# Side-chain replacements in a nanobody against a Marinicauda Mth938-like protein

The target was an Mth938-like domain-containing protein from Marinicauda, or possibly one domain of it: MARRERAPDAPLPIDAFGDGGFRIAGRRHEGSILLFAGEVHPWPRGDAAGPKDVAAADLSLFLDAADRPDVLVLGVGPAMRHPATELRKALREAGIGLEVADTPAACRLYNLIAGESRRVGAALMAV

The starting binder was a nanobody (VHH): DVQLQASGGGSVQAGGSLRLSCVASQNLPDDVIMGWYRQVPGSQRERVALIIGDVIMYAGSVEGRFTISRDNAKNSIYLQMNNLKPEDSAVYYCRADDKSDYWGQGTQVTVSS

Predicted structure:
């Protein structure tokens, strides 16, 4: 008898944010995170960097994936701030649509998109 | 309960413009996602445009041609659709997403070549 498992690449819902972290699919994660392919990854540079300092290397999880997301939601902290133009260009060239929001809005946008498609990722600065 | 009333659909020639309106029955906070979806028979609803606070997102197929806006004083969002193409023909639905999903009844847009 096979055990029930979640689909390996199903997007994980964001249950809560705040107090320097996130609750994802029922589990608490401290600090900034990357979400993709049913996995949560720590993103320590997100805790230290401003949005202008986010580089393509920070997003290698998405850019180097065999099956890249169609959309990446970037949560830039408690207030809207824009990443460098170079980052937008790199993602566009990889076929990834970049959506930038403050982290609270990013979490809500990610959950909405994730409910519609498996082809979404998130990079979220903790608030 | 929130009720959404969509309007502004109609028939137009390719290259033309239409403006859709969606009125909510009550004020919705800026952190509620609102937006427009469209559907042709036999297909899933397709996301067209979303707005949450100051953040706006468009489907690639409409970017540069469509503009979503929000007027909190009128409890409304709008979709200005310019340079319309036959492939834009669909029933357009407005949506508000908070604890529950709320959808308008839809308004038909038909674009002739």
């Amino acid at each position: 008898m096979a055990r029930r498992e979640r689909a390996p690449d199903a997007p994980l819902p964001i249950d809560a944010f705040g107090d320097g972290g996130f609750r994802i699919a029922g589990r608490r994660h401290e600090g900034s995170i990357l979400l993709f392919a049913g996995e949560v990854h720590p993103w320590p540079r997100g805790d230290a960097a401003g949005p202008k300092d986010v580089a393509a290397a920070d997003l290698s999880l998405f850019l180097d994936a065999a099956d890249r997301p169609d959309v990446l939601v970037l949560g830039v902290g408690p207030a809207m701030r824009h990443p460098a133009t170079e980052l937008r260009k790199a993602l566009r060239e990889a076929g990834i649509g970049l959506e930038v929001a403050d982290t609270p809005a990013a979490c809500r946008l990610y959950n909405l998109i994730a409910g519609e498609s498996r082809r979404v990722g998130a990079a979220l600065m903790a608030v | 309960d929130v009720q959404l009333q969509a309007s502004g659909g109609g028939s137009v020639q390719a290259g033309g413009s239409l403006r859709l309106s969606c009125v909510a029955s009550q004020n919705l906070p800026d952190d509620v996602i609102m937006g427009w979806y469209r559907q042709v028979p036999g297909s899933q609803r397709e996301r067209v445009a979303l707005i949450i606070g100051d953040v706006i997102m468009y489907a690639g197929s409409v970017e540069g041609r469509f503009t979503i806006s929000r007027d909190n004083a009128k409890n409304s969002i709008y979709l200005q659709m310019n340079n319309l193409k036959p492939e834009d023909s669909a029933v357009y639905y407005c949506r508000a997403d908070d604890k529950s999903d709320y959808w308008g009844q839809g308004t038909q847009v038909t674009v002739s070549s």

The site centred on the target's helical residues A105, R108, L109, N111, L112, I113 and E116, with E99, V100 and A101 on a strand alongside. From the binder, CDR1 met target R108, L109 and L112, CDR2 spanned helix and strand, and CDR3 reached L112 and E116. Binder framework residues Y37 and R47 also engaged target E116, through a hydrogen bond and a salt bridge respectively.

Numbering is sequential along each chain and follows no antibody scheme. All structures and binding effects were computed, not measured.

## 1. L50I

Put simply, L50I made this binder stick less tightly in the prediction. In CDR2, L50 had only grazed target L109 and L112. Isoleucine packed against L112, but binder Y37 lost its packing on target E116, and binder R95 lost both its L112 contact and its E116 salt bridge. Those losses probably outweighed the local gain.

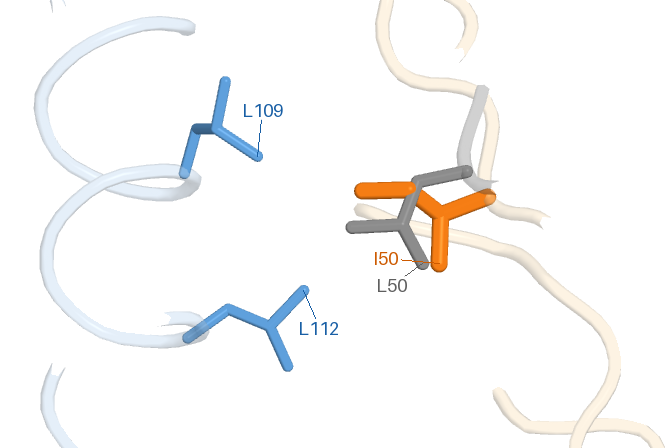
L50I beside target L109 and L112, with the old side chain gray, the new one orange and target residues blue. Throughout, dashed lines are the polar contacts of just the one model drawn; only those that persist from model to model count as bonds in the text.

## 2. D97M

When D97M was introduced into the running best, still the starting design, predicted binding declined sharply. The CDR3 aspartate had rested against target L112. Methionine might seem a natural partner for leucine, but the mutant could not be placed reliably, leaving no contacts to explain the drop.

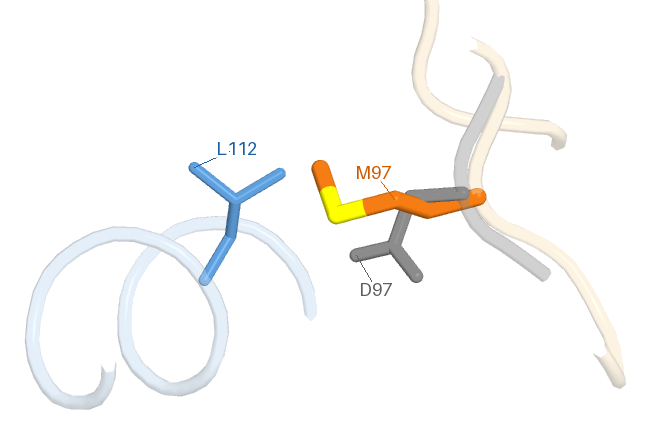
D97M laid onto the earlier design's pose, beside target L112.

## 3. D31N

The way I saw it, D31N was a large loss for predicted binding. In CDR1, D31 had held target R108 through a salt bridge, packing and a backbone hydrogen bond. The mutant had no dependable pose. Since asparagine is similar in size but neutral, I suspected the charge mattered.

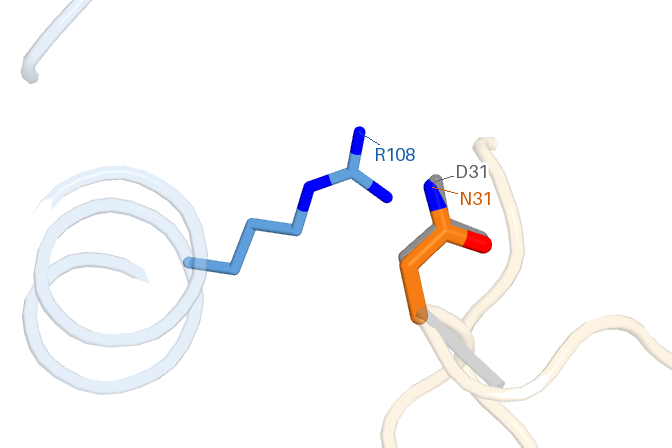
D31N superimposed on the earlier pose, with target R108.

## 4. D31R

Honestly, the D31R mutant looked like a long step backward in the modelling. The replacement put a positive charge where aspartate had paired with target R108. Repulsion was a plausible cause, although the mutant's placement was too uncertain to show it.

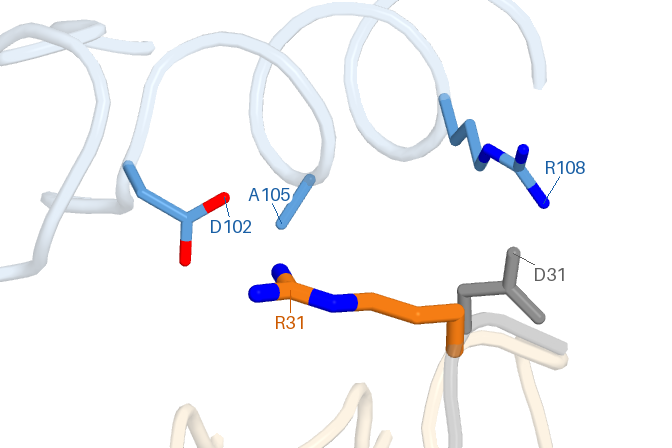
D31R laid onto the earlier pose, with target D102, A105 and R108.

## 5. D97W

D97W was predicted to make the binder stick more tightly. Where aspartate had packed only against target L112, tryptophan reached N111 as well, although binder D31 lost its backbone hydrogen bond to target R108. The broad, rigid ring may have covered this patch in a way flexible methionine could not. This mutant became the running best.

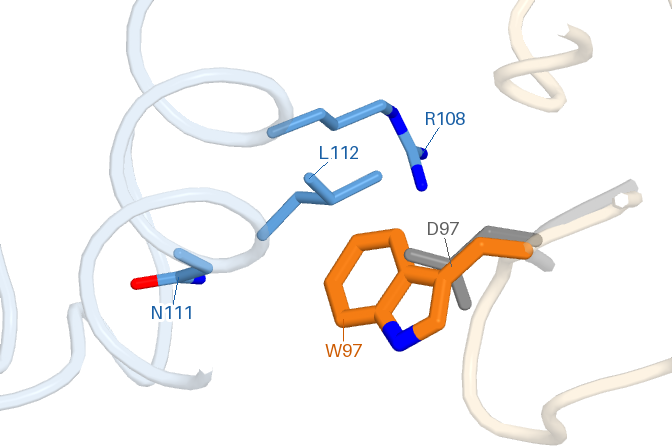
D97W with target R108, N111 and L112.

## 6. D31P

With D31P added to the running best, modelled binding fell steeply. D31 had still packed and formed a salt bridge with target R108, whereas the proline mutant found no convincing pose. Proline restricts the backbone, but the likelier common thread with asparagine and arginine was the missing negative charge.

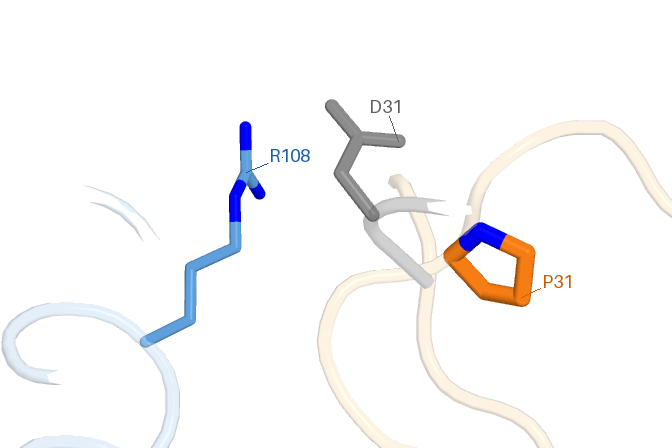
D31P overlaid on the earlier pose, beside target R108.

## 7. S100R

As I read it, S100R was a loss for computed binding. Neither serine nor arginine at this CDR3 position touched the target consistently, so the contacts did not explain the result.

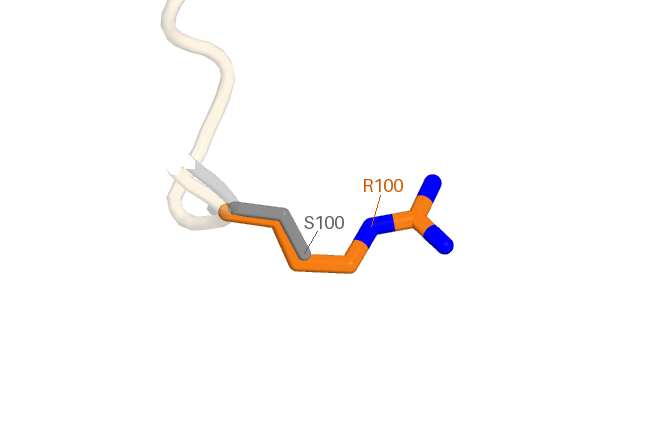
S100R, with no target residue close enough to be drawn.

## 8. I52W

The I52W mutant looked like a major setback for predicted binding. In CDR2, I52 had nestled against target A105 and R108. With tryptophan, no trustworthy arrangement emerged, perhaps because the ring was too bulky to sit so close to the helix.

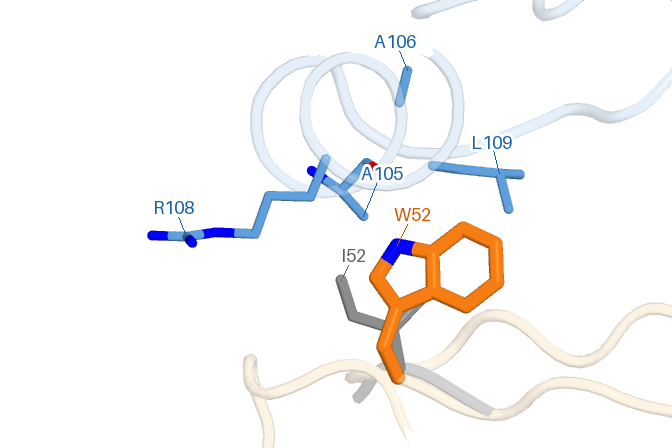
I52W laid onto the earlier pose, with target A105, A106, R108 and L109.

## 9. I33V

In short, I33V loosened the predicted grip. Valine kept this CDR1 position's contacts with target R108 and L112. Elsewhere, binder D31 regained its backbone hydrogen bond to target R108, while binder I52 and V55 picked up target L109 and A105 respectively. These gains did not explain a decline, though the shorter side chain may have filled its space less well.

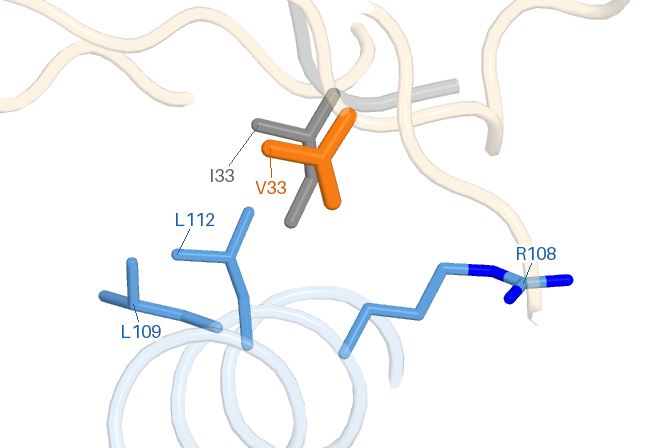
I33V with target R108, L109 and L112.

## 10. M57K

When M57K went into the running best, computed binding dropped heavily. In CDR2, methionine had lain across target E99, L109 and I113. Lysine instead formed a salt bridge with E99 and a hydrogen bond to the backbone of target V100, while binder I52 and V55 gained target L109 and A105. Apparently these additions could not repay the lost nonpolar packing.

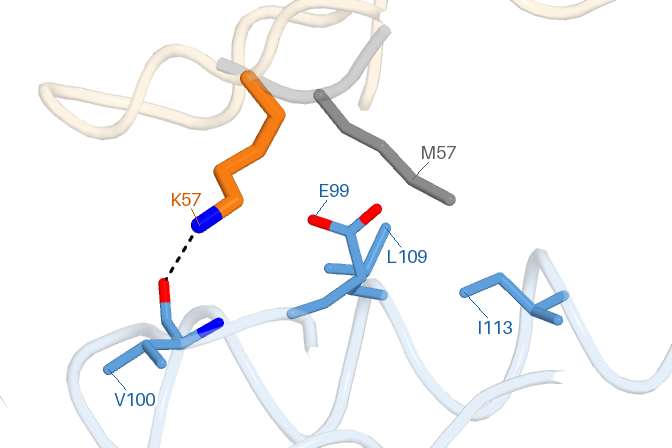
M57K with target E99, V100, L109 and I113.

## 11. I33S, I52M and V55T

To my eye, I33S, I52M and V55T together were a severe loss for predicted binding. The original residues had covered target A101, A105, R108 and L112, and the mutant had no reliable placement. Serine and threonine brought hydroxyls to a largely nonpolar surface, which may have hurt, but no single replacement could be blamed.

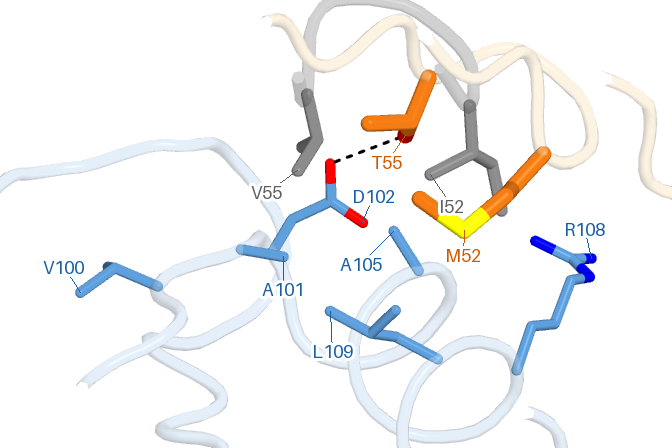
I52M and V55T with target V100, A101, D102, A105, R108 and L109.

## 12. M57E

Frankly, the M57E mutant looked far worse in the prediction. Methionine's packing on target E99, L109 and I113 gave way to an unresolved pose. Glutamate might repel E99, but since lysine also fared badly, the simpler inference was that this position preferred a nonpolar side chain.

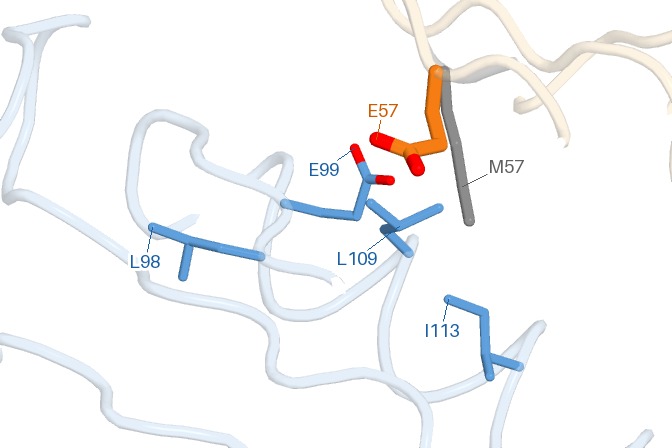
M57E superimposed on the earlier pose, with target L98, E99, L109 and I113.

## 13. I33M

Put plainly, I33M was predicted to make the binder stick much less tightly. Isoleucine had sat against target R108 and L112, and the mutant could not be positioned with confidence. Taken with valine, this suggested that isoleucine's particular shape mattered beyond its hydrophobicity.

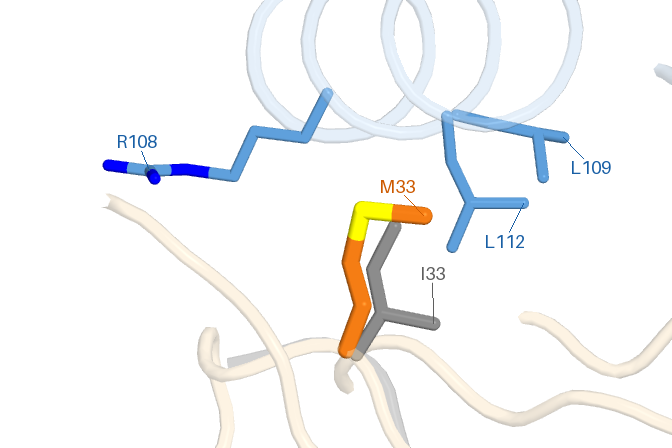
I33M laid onto the earlier pose, with target R108, L109 and L112.

## 14. D98N

Once D98N was introduced, predicted binding declined steeply. In CDR3, D98 had only brushed target R108, yet the mutant's pose was uncertain. So slight a contact hardly explained the result, although longer-range attraction to the arginine may have been lost.

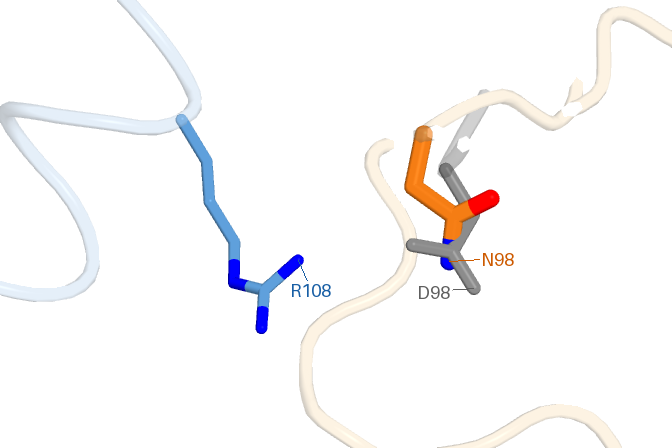
D98N overlaid on the earlier pose, beside target R108.

## 15. V55L, M57N and W97Y

I read V55L, M57N and W97Y together as a large loss for modelled binding. Binder V55 had touched target A101, M57 had covered target E99, L109 and I113, and W97 had lain on target N111 and L112. No credible pose remained. Disturbing several packing sites at once may have been too much, but their effects could not be separated.

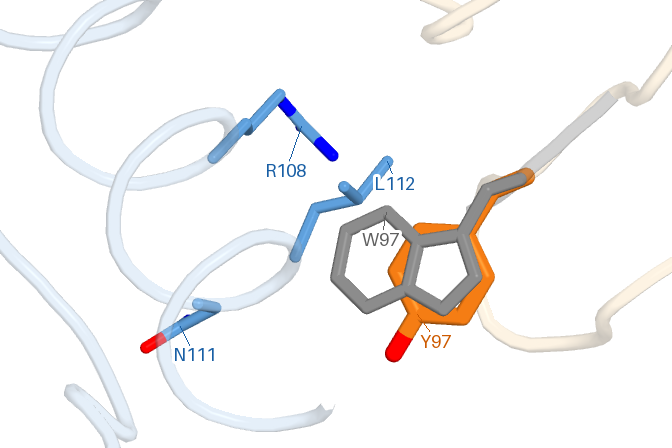
W97Y laid onto the earlier pose, with target R108, N111 and L112.

## 16. R95L

Honestly, the R95L mutant looked like an improvement in predicted binding. Leucine kept this CDR3 position's packing on target L112 and gave up the salt bridge to target E116. That bridge may have been dispensable with binder Y37 and R47 available to E116, and a compact nonpolar side chain may have suited L112 better. R95L joined D97W in the running best.

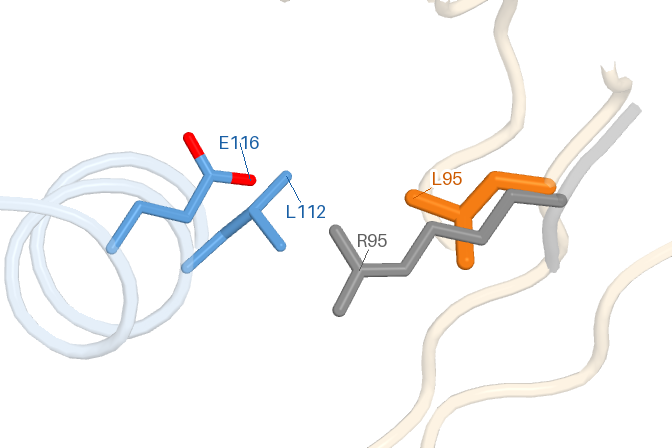
R95L with target L112 and E116.

## 17. I52V, D54E and K99G

Put simply, I52V, D54E and K99G together tightened predicted binding. Binder position 52 shifted from target A105 and R108 to L109, and binder L50 also gained packing on L109. Binder positions 54 and 99 made no lasting target contact before or after. Better coverage of L109 was a plausible reason, but no replacement was tested alone. All three were carried forward.

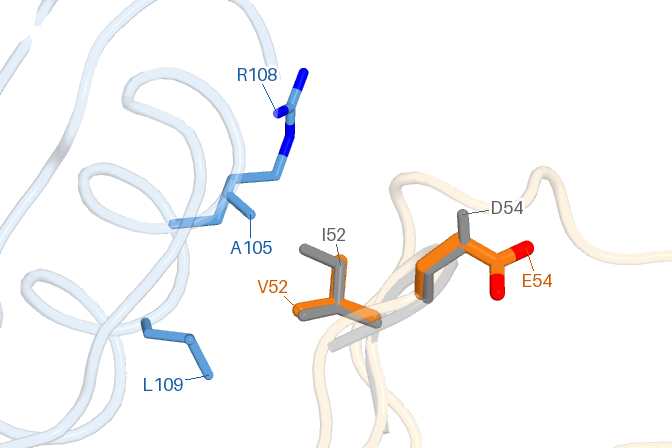
I52V and D54E with target A105, R108 and L109.

## The final design and what the target wants

The best design carried I52V, D54E, R95L, D97W and K99G. It was predicted to bind far better than the start, with a confidently modelled interface.

Its sequence was: DVQLQASGGGSVQAGGSLRLSCVASQNLPDDVIMGWYRQVPGSQRERVALIVGEVIMYAGSVEGRFTISRDNAKNSIYLQMNNLKPEDSAVYYCLAWDGSDYWGQGTQVTVSS

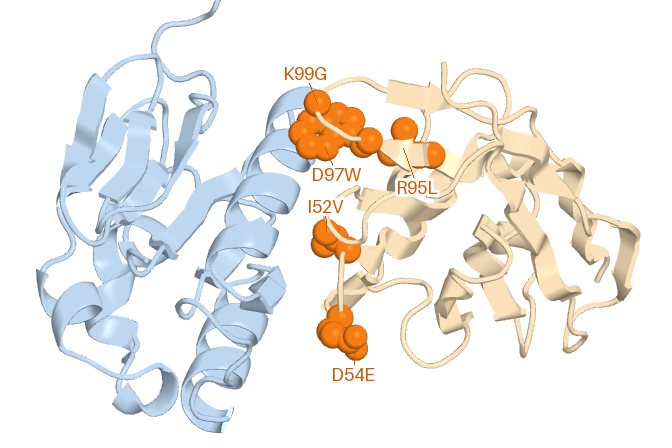
The whole final complex, with the target pale blue, the binder pale orange and side chains that differ from the start as orange spheres.

The predictions favored a close-fitting nonpolar patch over target L109, L112 and I113, flanked by polar anchors. One anchor was binder aspartate 31, paired with target R108. The other was binder Y37 and R47 against target E116, though neither was varied.

Within the binder's patch, the preferred residues were isoleucine at 33, leucine at 50 and 95, methionine at 57, and tryptophan at 97 across target N111 and L112. Modest aliphatic side chains served at 52 and 55, against target L109 and A101.

The predictions argued against removing the binder's negative charge at 31 or 98, placing either charge at 57, putting a bulky ring at 52, or adding arginine at 100. Even conservative hydrophobic swaps at 33 and 50 lost ground, so the modelled site appeared to reward shape as well as nonpolar character.